# Antibody Fv variants against a Kocuria WhiB family regulator

The target is a WhiB family transcriptional regulator from Kocuria, possibly a single domain of it.

Target sequence: MSGGHDRLLRKLEEIQRQAPQAIPCRSSNSTAWITGTPQDTWYAQARCQSCPARIACATYAVDAREPAGVWGGLTPKERASLTTQRRRAELTKKEAAA

Starting Fv, with heavy (HC) and light (LC) chains each numbered sequentially: VH: QVQLVQSGAEVKKPGSSVKVSCKASGGIYGNYAISWVRQAPGQGLEWMGWIFPMLDIPNYAQKFQGRVIITADESSNTAYMELNSLKSEDTAVYYCAKLALYSYDGGKTHYTKDLDIWGQGTMVTVSS VL: DIVLTQTPLSLPVSLGDQASISCRSSQSLLDDDGDTYLHWYLQKPGQSPKLLIYKVSNRFSGVPDRFSGSGSGTDFTLKISRVEAEDLGVYFCSQTDDDDDVTFGAGTKLELK

A model of the two together, with the target as the first chain:
């Protein structure tokens, strides 16, 4: 288990202690974040907009290259694109420095 | 609703650089990218690239790769576009625009990827 | 690279005319999920571009119903049923691909005869 995953879990637990219903993906409809259907994906993305852990969740999922699910309002396809763009940007910096 | 306000007009010499700012009212860390688009006088629109500020991930159009640097600063809610090694053909109005990933309407999420909010534009003139 | 070709480049009209603007893509814009990210913008004189139509046929908030978009695959059309003075300007189509790279058509200038 990565240190980034543990940090995310601790943040979620703290938020839930203060506001138990603030994290939408831990509600009764939690499967919507993982099924991958268009309807569920649209629902999960909309609900993540108000999540206080949205940035932390998205950051973790992109860094960890999570293969599935909606994290911080981002789909696997969106996260894969962002990972690819970050890698291209890093290679461009390395070439310029060489 | 996000509003984008850009820095003022600039006059530059060939070979120099320009850095245009784009301040996003209401914050810059939404689930959207800030895109940069330019328009030479009497010409069409040309996409330059975007940044996803929340994760500090840029994406550059191939034509501008190596000459453009797009950044964001959360503390000032401002994105920047820096264009290096300026030539006279870089004379244009430079726009920032919000690239929406999705919108929520009528109880549904719409995955849109459009440029829904535009800054007022910044004229950059490159002359010898 | 995807190329968007708009026709005509200039469209002279009288107020009250119907106007039709074409945007043709060098390759199909239908993605694997069944979506098409083809959009239309209007740039009025002296102003920034503004979104009119997103995803082929959806009017953006506040856009009058005299504007309609249609098409699929490679061929797309923007129609204005009754041109008003406020509709004059340059119309651009755009597409956004899977990497969120954006391309624009060259524009169509809607102007009075």
């Amino acid at each position: 288990m990565s240190g980034g995953h543990d940090r995310l879990l601790r943040k979620l637990e703290e938020i839930q202690r203060q506001a138990p219903q603030a994290i939408p993906c831990r509600s009764s409809n939690s499967t919507a974040w993982i099924t991958g259907t268009p309807q569920d994906t649209w629902y999960a993305q909309a609900r993540c907009q108000s999540c206080p852990a949205r940035i932390a969740c998205a950051t973790y999922a992109v860094d960890a290259r999570e293969p599935a699910g909606v994290w911080g309002g981002l789909t696997p396809k969106e996260r894969a694109s962002l990972t690819t763009q970050r890698r291209r940007a890093e290679l461009t910096k390395k070439e310029a420095a060489a | 609703q996000v509003q984008l306000v850009q820095s003022g007009a600039e006059v530059k010499k060939p070979g120099s650089s320009v850095k245009v700012s784009c301040k996003a009212s209401g914050g810059i860390y939404g689930n959207y990218a800030i895109s940069w688009v330019r328009q030479a006088p009497g010409q069409g629109l040309e996409w330059m690239g975007w940044i996803f500020p929340m994760l500090d991930i840029p994406n550059y159009a191939q034509k501008f790769q190596g000459r453009v640097i797009i950044t964001a600063d959360e503390s000032s809610n401002t994105a920047y576009m820096e264009l290096n090694s300026l030539k006279s053909e870089d004379t244009a109005v430079y726009y920032c625009a919000k690239l929406a990933l999705y919108s929520y309407d009528g109880g549904k999420t719409h995955y849109t990827k459009d440029l829904d909010i535009w800054g007022q534009g910044t004229m950059v003139t490159v002359s010898s | 690279d995807i190329v968007l070709t708009q026709t005509p480049l200039s469209l002279p009209v009288s107020l009250g005319d119907q106007a039709s603007i074409s945007c043709r893509s060098s390759q199909s814009l239908l993605d694997d999920d069944g979506d098409t990210y083809l959009h239309w913008y209007l740039q009025k004189p002296g102003q920034s571009p503004k979104l009119l139509i997103y995803k082929v046929s959806n009017r953006f908030s506040g856009v009058p119903d005299r504007f309609s978009g249609s098409g699929s695959g490679t061929d797309f059309t923007l129609k204005i049923s009754r041109v008003e003075a406020e509709d004059l300007g340059v119309y651009f189509c755009s597409q956004t691909d899977d990497d969120d790279d954006v391309t624009f058509g060259a524009g169509t200038k809607l102007e009075l005869k």

All structures and binding effects are computer predictions, not measurements.

## 1. HC Y104F

With HC Y104F in CDR-H3, predicted binding is essentially unchanged, and the starting design stays. Either ring rests against target A46, so the tyrosine hydroxyl appears dispensable on this small nonpolar patch.

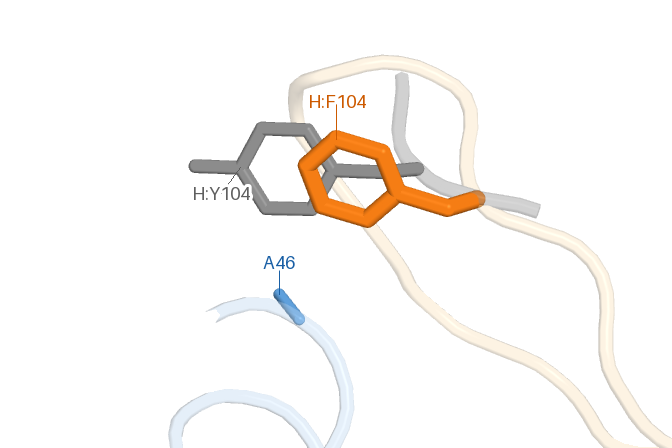
HC Y104F beside target A46, with the old side chain gray, the new one orange and the target blue. Dashes in these pictures mark polar contacts in a single prediction; the text follows the consensus of the predictions, so the two can differ.

## 2. HC Y111H

The CDR-H3 swap HC Y111H is expected to enhance affinity, making this mutant the best design so far. The tyrosine lies against target E78, whereas the histidine has no stable contact and HC Y102 meets E78 instead. That rearrangement may help, but the contacts do not clearly explain the gain.

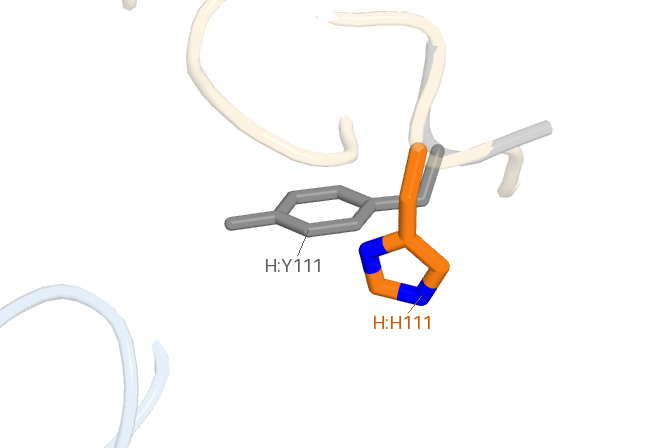
HC Y111H, with the old binder superimposed on the new pose and no target residue near enough to draw.

## 3. HC Y104F, H111Y and T112V

Combining HC Y104F, H111Y and T112V reduces predicted binding, and mutant 2 is kept. Beforehand, HC Y104 touches target Q45, A46 and Q49, while the other two positions make no lasting contact. The mutant has no reliable pose. Undoing the favorable histidine swap may contribute, though its effect is not separated here.

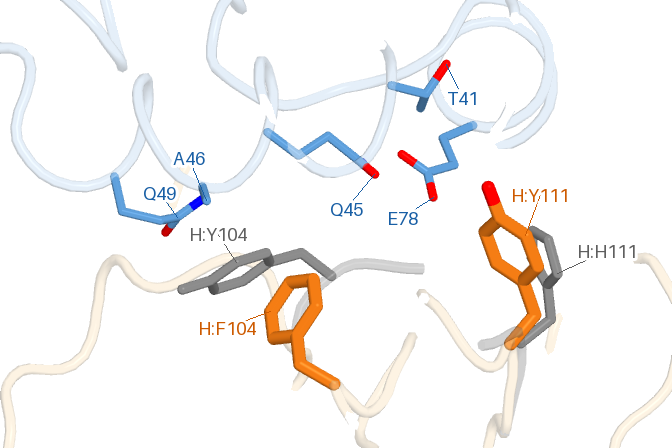
HC Y104F and H111Y, overlaid on the earlier design's pose, near target T41, Q45, A46, Q49 and E78.

## 4. HC F52R

A mutant with HC F52R in CDR-H2 is far less likely to bind, by the model, and is dropped. The phenylalanine covers target L74 and L82, while the arginine version cannot be placed with confidence. Burying a charge against these leucines is probably costly.

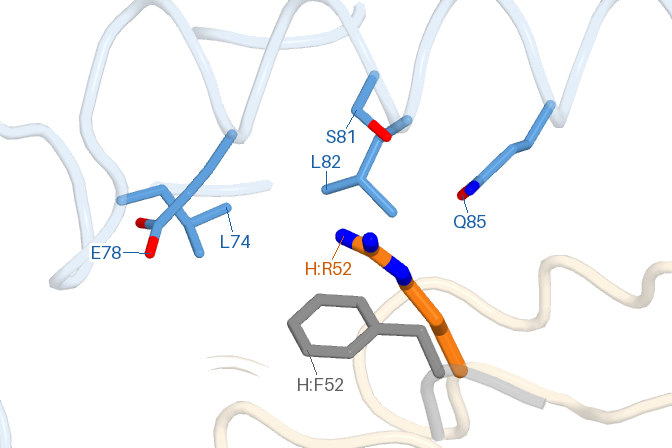
HC F52R among target L74, E78, S81, L82 and Q85.

## 5. HC Y29F, L55M and Y104V

Together, HC Y29F, L55M and Y104V sharply reduce predicted binding, so mutant 2 stands. In that design, HC Y29 leans on target I55, HC L55 on A58 and T59, and HC Y104 on Q45, A46 and Q49. The new side chains are all nonpolar but differ in shape, notably the short valine. With the pose uncertain, no single swap can be blamed.

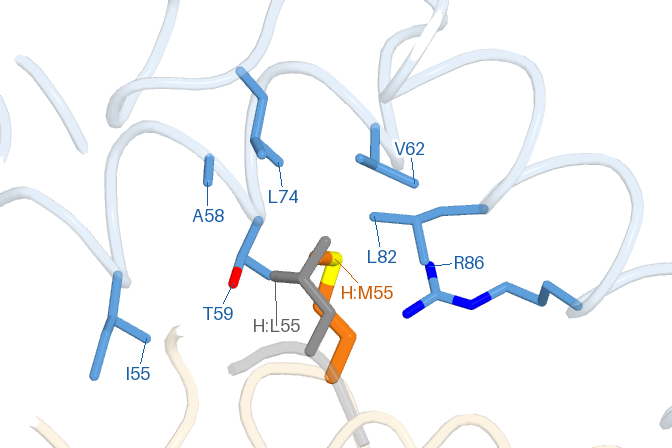
HC L55M near target I55, A58, T59, V62, L74, L82 and R86.

## 6. HC L99E, T109S and H111Y

Predicted binding improves with HC L99E, T109S and H111Y, and this becomes the best design so far. Where HC T109 only touches target W42, the serine sits against T41 and W42, hydrogen-bonds to Q45 and forms a backbone-to-backbone bond with P38. Losing a methyl group may let the loop settle closer.

The restored HC Y111 lies along target K77 and E78 and hydrogen-bonds to S81, so tyrosine's value here seems to depend on its surroundings. HC position 99 stays out of contact. Elsewhere, HC N31 gains contacts with the target loop at G72 and L74, while HC Y104 leaves A46. The credit cannot be divided among the swaps.

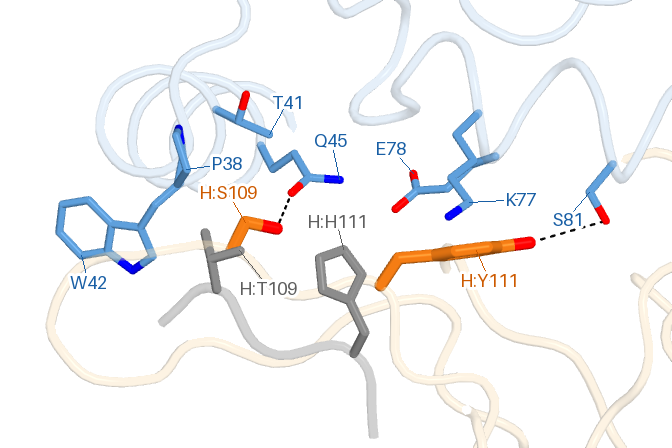
HC T109S and H111Y with target P38, T41, W42, Q45, K77, E78 and S81.

## 7. HC Y29W, LC D35W and LC D99T

The swaps HC Y29W, LC D35W and LC D99T are expected to reduce affinity greatly and are not kept. Originally, HC Y29 bonds to target R54 through its backbone, LC D35 forms a salt bridge with K77, and the LC D99 backbone bonds to Q85 and R88. No dependable pose emerges. Added bulk and the lost charge partner for K77 are plausible causes.

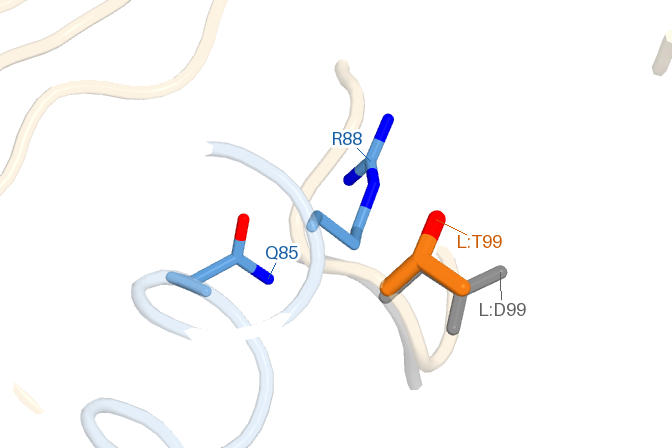
LC D99T beside target Q85 and R88.

## 8. HC A100P, Y104F and T112V

With HC A100P, Y104F and T112V, the Fv is much more likely to bind, by the model, and becomes the best design so far. HC F104 keeps the tyrosine's contacts with target W42 and Q45 and adds A46. Neither HC 100 nor HC 112 contacts the target consistently, before or after, but HC L101 now reaches L82.

Proline restricts the backbone and may hold CDR-H3 in a suitable shape. This remains an inference: the other two swaps also appear in mutant 3, but on a different background.

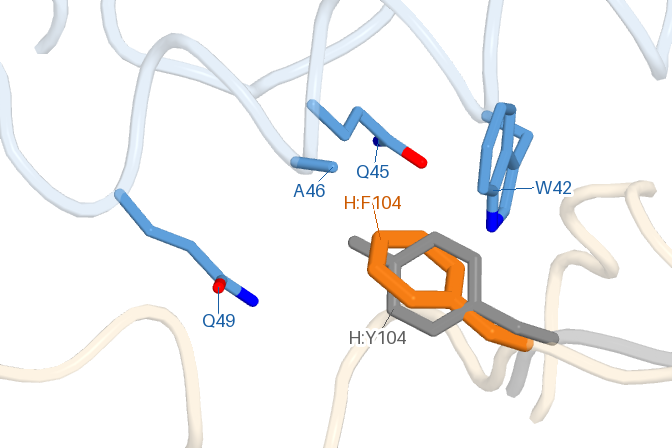
HC Y104F with target W42, Q45, A46 and Q49.

## 9. HC F52D, I57M and L101R

Predicted binding falls steeply with HC F52D, I57M and L101R, leaving mutant 8 in place. All the original side chains touch target L82, with HC I57 also meeting Q85 and R86, and HC L101 meeting E78. The mutant's pose is unresolved. As with HC F52R, charge beside this leucine is a likely problem.

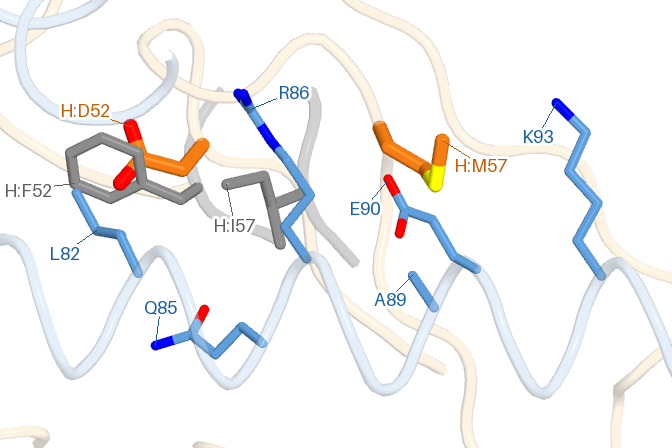
HC I57M and F52D near target L82, Q85, R86, A89, E90 and K93.

## 10. HC Y29P, HC F104I and LC D33I

A mutant carrying HC Y29P, HC F104I and LC D33I is far less likely to bind, by the model, and is discarded. It yields no trustworthy pose. The swaps remove the ring on target I55, the ring on W42, Q45 and A46, and a salt bridge to K77, respectively. Any of these losses could matter.

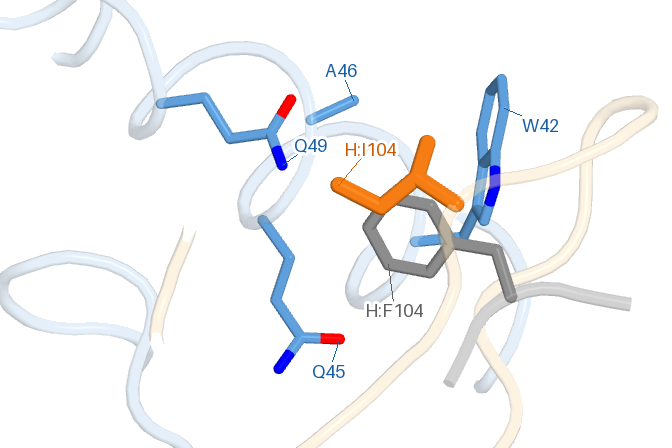
HC F104I near target W42, Q45, A46 and Q49.

## 11. LC Y37M

LC Y37M in CDR-L1 leaves predicted binding about the same, so mutant 8 is retained. The tyrosine's hydrogen bond to target K77 disappears, as does that between HC Y111 and S81, and methionine adds no stable contact. The nearby LC aspartates may be enough to satisfy K77.

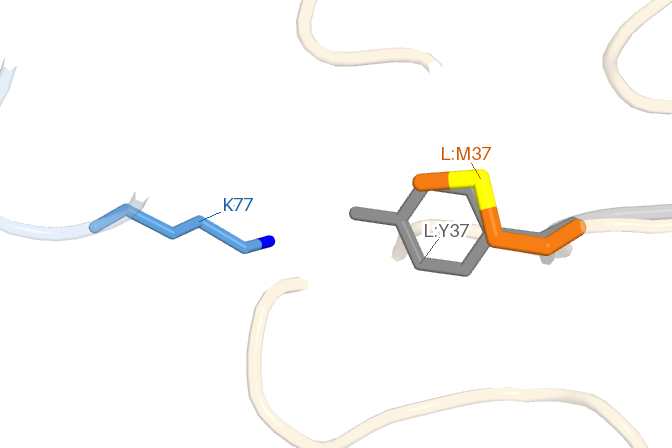
LC Y37M beside target K77.

## 12. HC G30S, HC Y102R and LC D99L

Introducing HC G30S, HC Y102R and LC D99L is expected to reduce affinity substantially, and the mutant is set aside. HC S30 hydrogen-bonds to target R54, which the glycine only grazes, but HC Y29 loses R54 and I55, and HC N31 loses G72. HC R102 keeps Q45 yet gives up E78, despite their opposite charges. LC L99 retains the backbone bond to Q85 but merely touches R88. The new bond apparently cannot offset these losses.

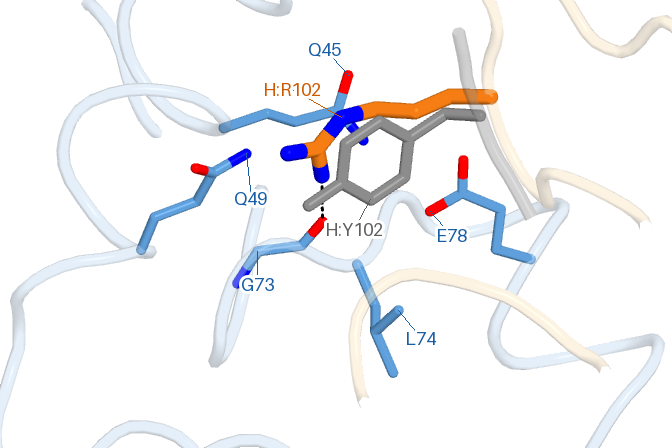
HC Y102R among target Q45, Q49, G73, L74 and E78.

## 13. HC Y111N

HC Y111N alone greatly reduces predicted binding and is not adopted. Asparagine hydrogen-bonds to target E78 but gives up the ring's packing along K77 and E78 and its bond to S81. HC L101 also leaves L82, and LC Y37 leaves K77. Since histidine is favorable in mutant 2, a ring here may support neighboring residues as well as making its own contacts.

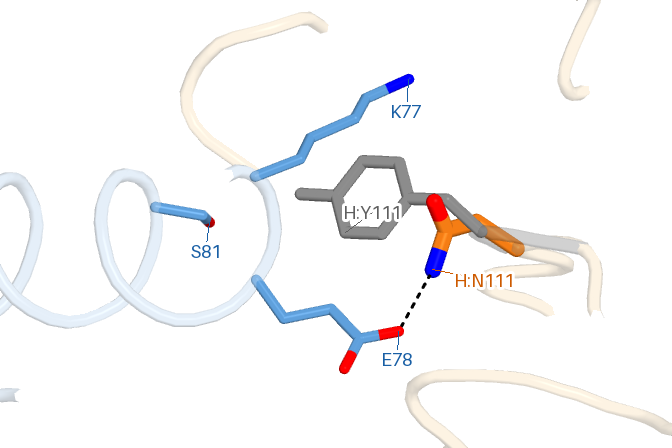
HC Y111N with target K77, E78 and S81.

## 14. HC N31M, M54K and Y111A

With HC N31M, M54K and Y111A, predicted binding is much weaker, and mutant 8 remains the best design so far. The pose is too uncertain to interpret. HC M31 cannot reproduce asparagine's hydrogen bonds to target R54 and the G72 backbone, and HC K54 brings charge to the site on I55. HC A111 lacks a ring, which alone might suffice given mutant 13.

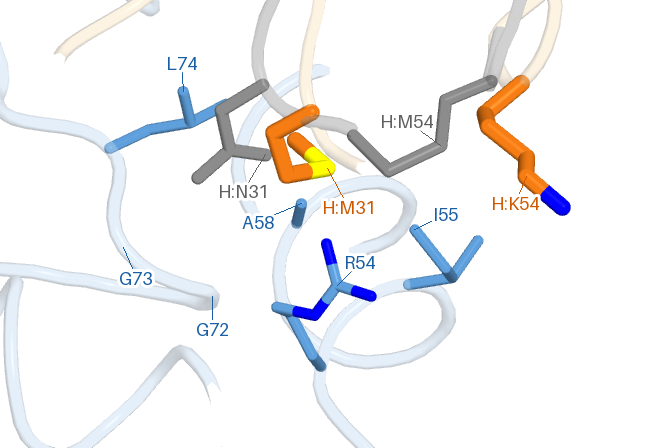
HC N31M and M54K near target R54, I55, A58, G72, G73 and L74.

## 15. LC D99T

On its own, LC D99T in CDR-L3 has little effect on predicted binding and is not carried forward. Both residues bond to target Q85 and R88 through the backbone, which probably explains the tolerance. This points to the tryptophans as the trouble in mutant 7, although the backgrounds differ.

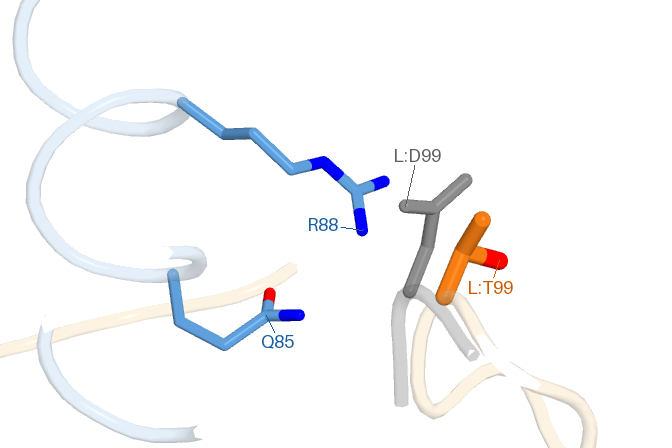
LC D99T with target Q85 and R88.

## 16. HC G107L, HC S109D and LC D101Y

The combination of HC G107L, HC S109D and LC D101Y is expected to reduce affinity markedly and is not kept. HC G107 skims target P38, Q39 and W42, while leucine brushes only Q39. HC D109 loses the serine's hold on P38, T41, W42 and Q45, and LC Y101 forfeits a salt bridge to R88. Larger side chains may displace the CDR-H3 tip, though no swap is isolated.

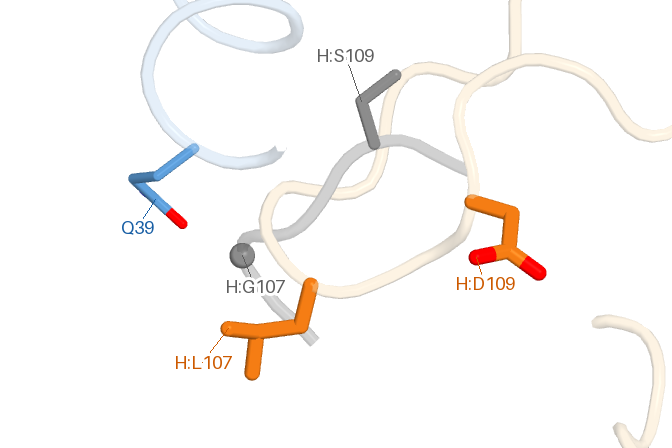
HC S109D and G107L near target Q39, with the old binder superimposed on the new pose.

## Final design and target preferences

Mutant 8 is the best overall, with a confidently modelled interface and much better predicted binding than the start. It carries HC L99E, A100P, Y104F, T109S and T112V.

Final sequence: VH: QVQLVQSGAEVKKPGSSVKVSCKASGGIYGNYAISWVRQAPGQGLEWMGWIFPMLDIPNYAQKFQGRVIITADESSNTAYMELNSLKSEDTAVYYCAKEPLYSFDGGKSHYVKDLDIWGQGTMVTVSS VL: DIVLTQTPLSLPVSLGDQASISCRSSQSLLDDDGDTYLHWYLQKPGQSPKLLIYKVSNRFSGVPDRFSGSGSGTDFTLKISRVEAEDLGVYFCSQTDDDDDVTFGAGTKLELK

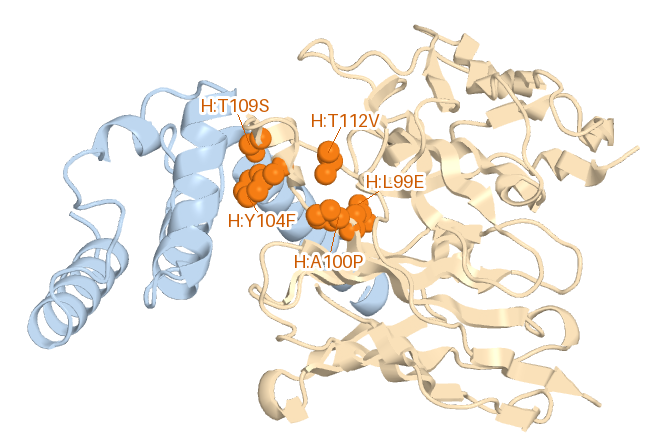
The final complex, with the target pale blue, the binder pale orange and side chains that differ from the start as orange spheres.

The predictions favor nonpolar cover for target L82, from HC F52, I57 and L101, and for I55, from HC Y29 and M54. The helix bearing W42 and Q45 suits an aromatic ring at HC 104 and a small serine at HC 109, with proline at HC 100 possibly shaping the loop. HC 111 favors a ring, in this design a tyrosine along K77 and E78.

Among polar contacts, the modelled interface pairs LC D31, D33 and D35 with target K77, LC D101 with R88, and HC N31 with R54 and G72. LC 37 and 99 each tolerate a swap without predicted gain.

The clearest changes to avoid are charge at HC 52 and loss of the ring at HC 111. Evidence from combined swaps also argues, less firmly, against removing the acidic partners of K77 and R88, replacing the HC 104 ring with an aliphatic side chain, or enlarging HC 107 and 109.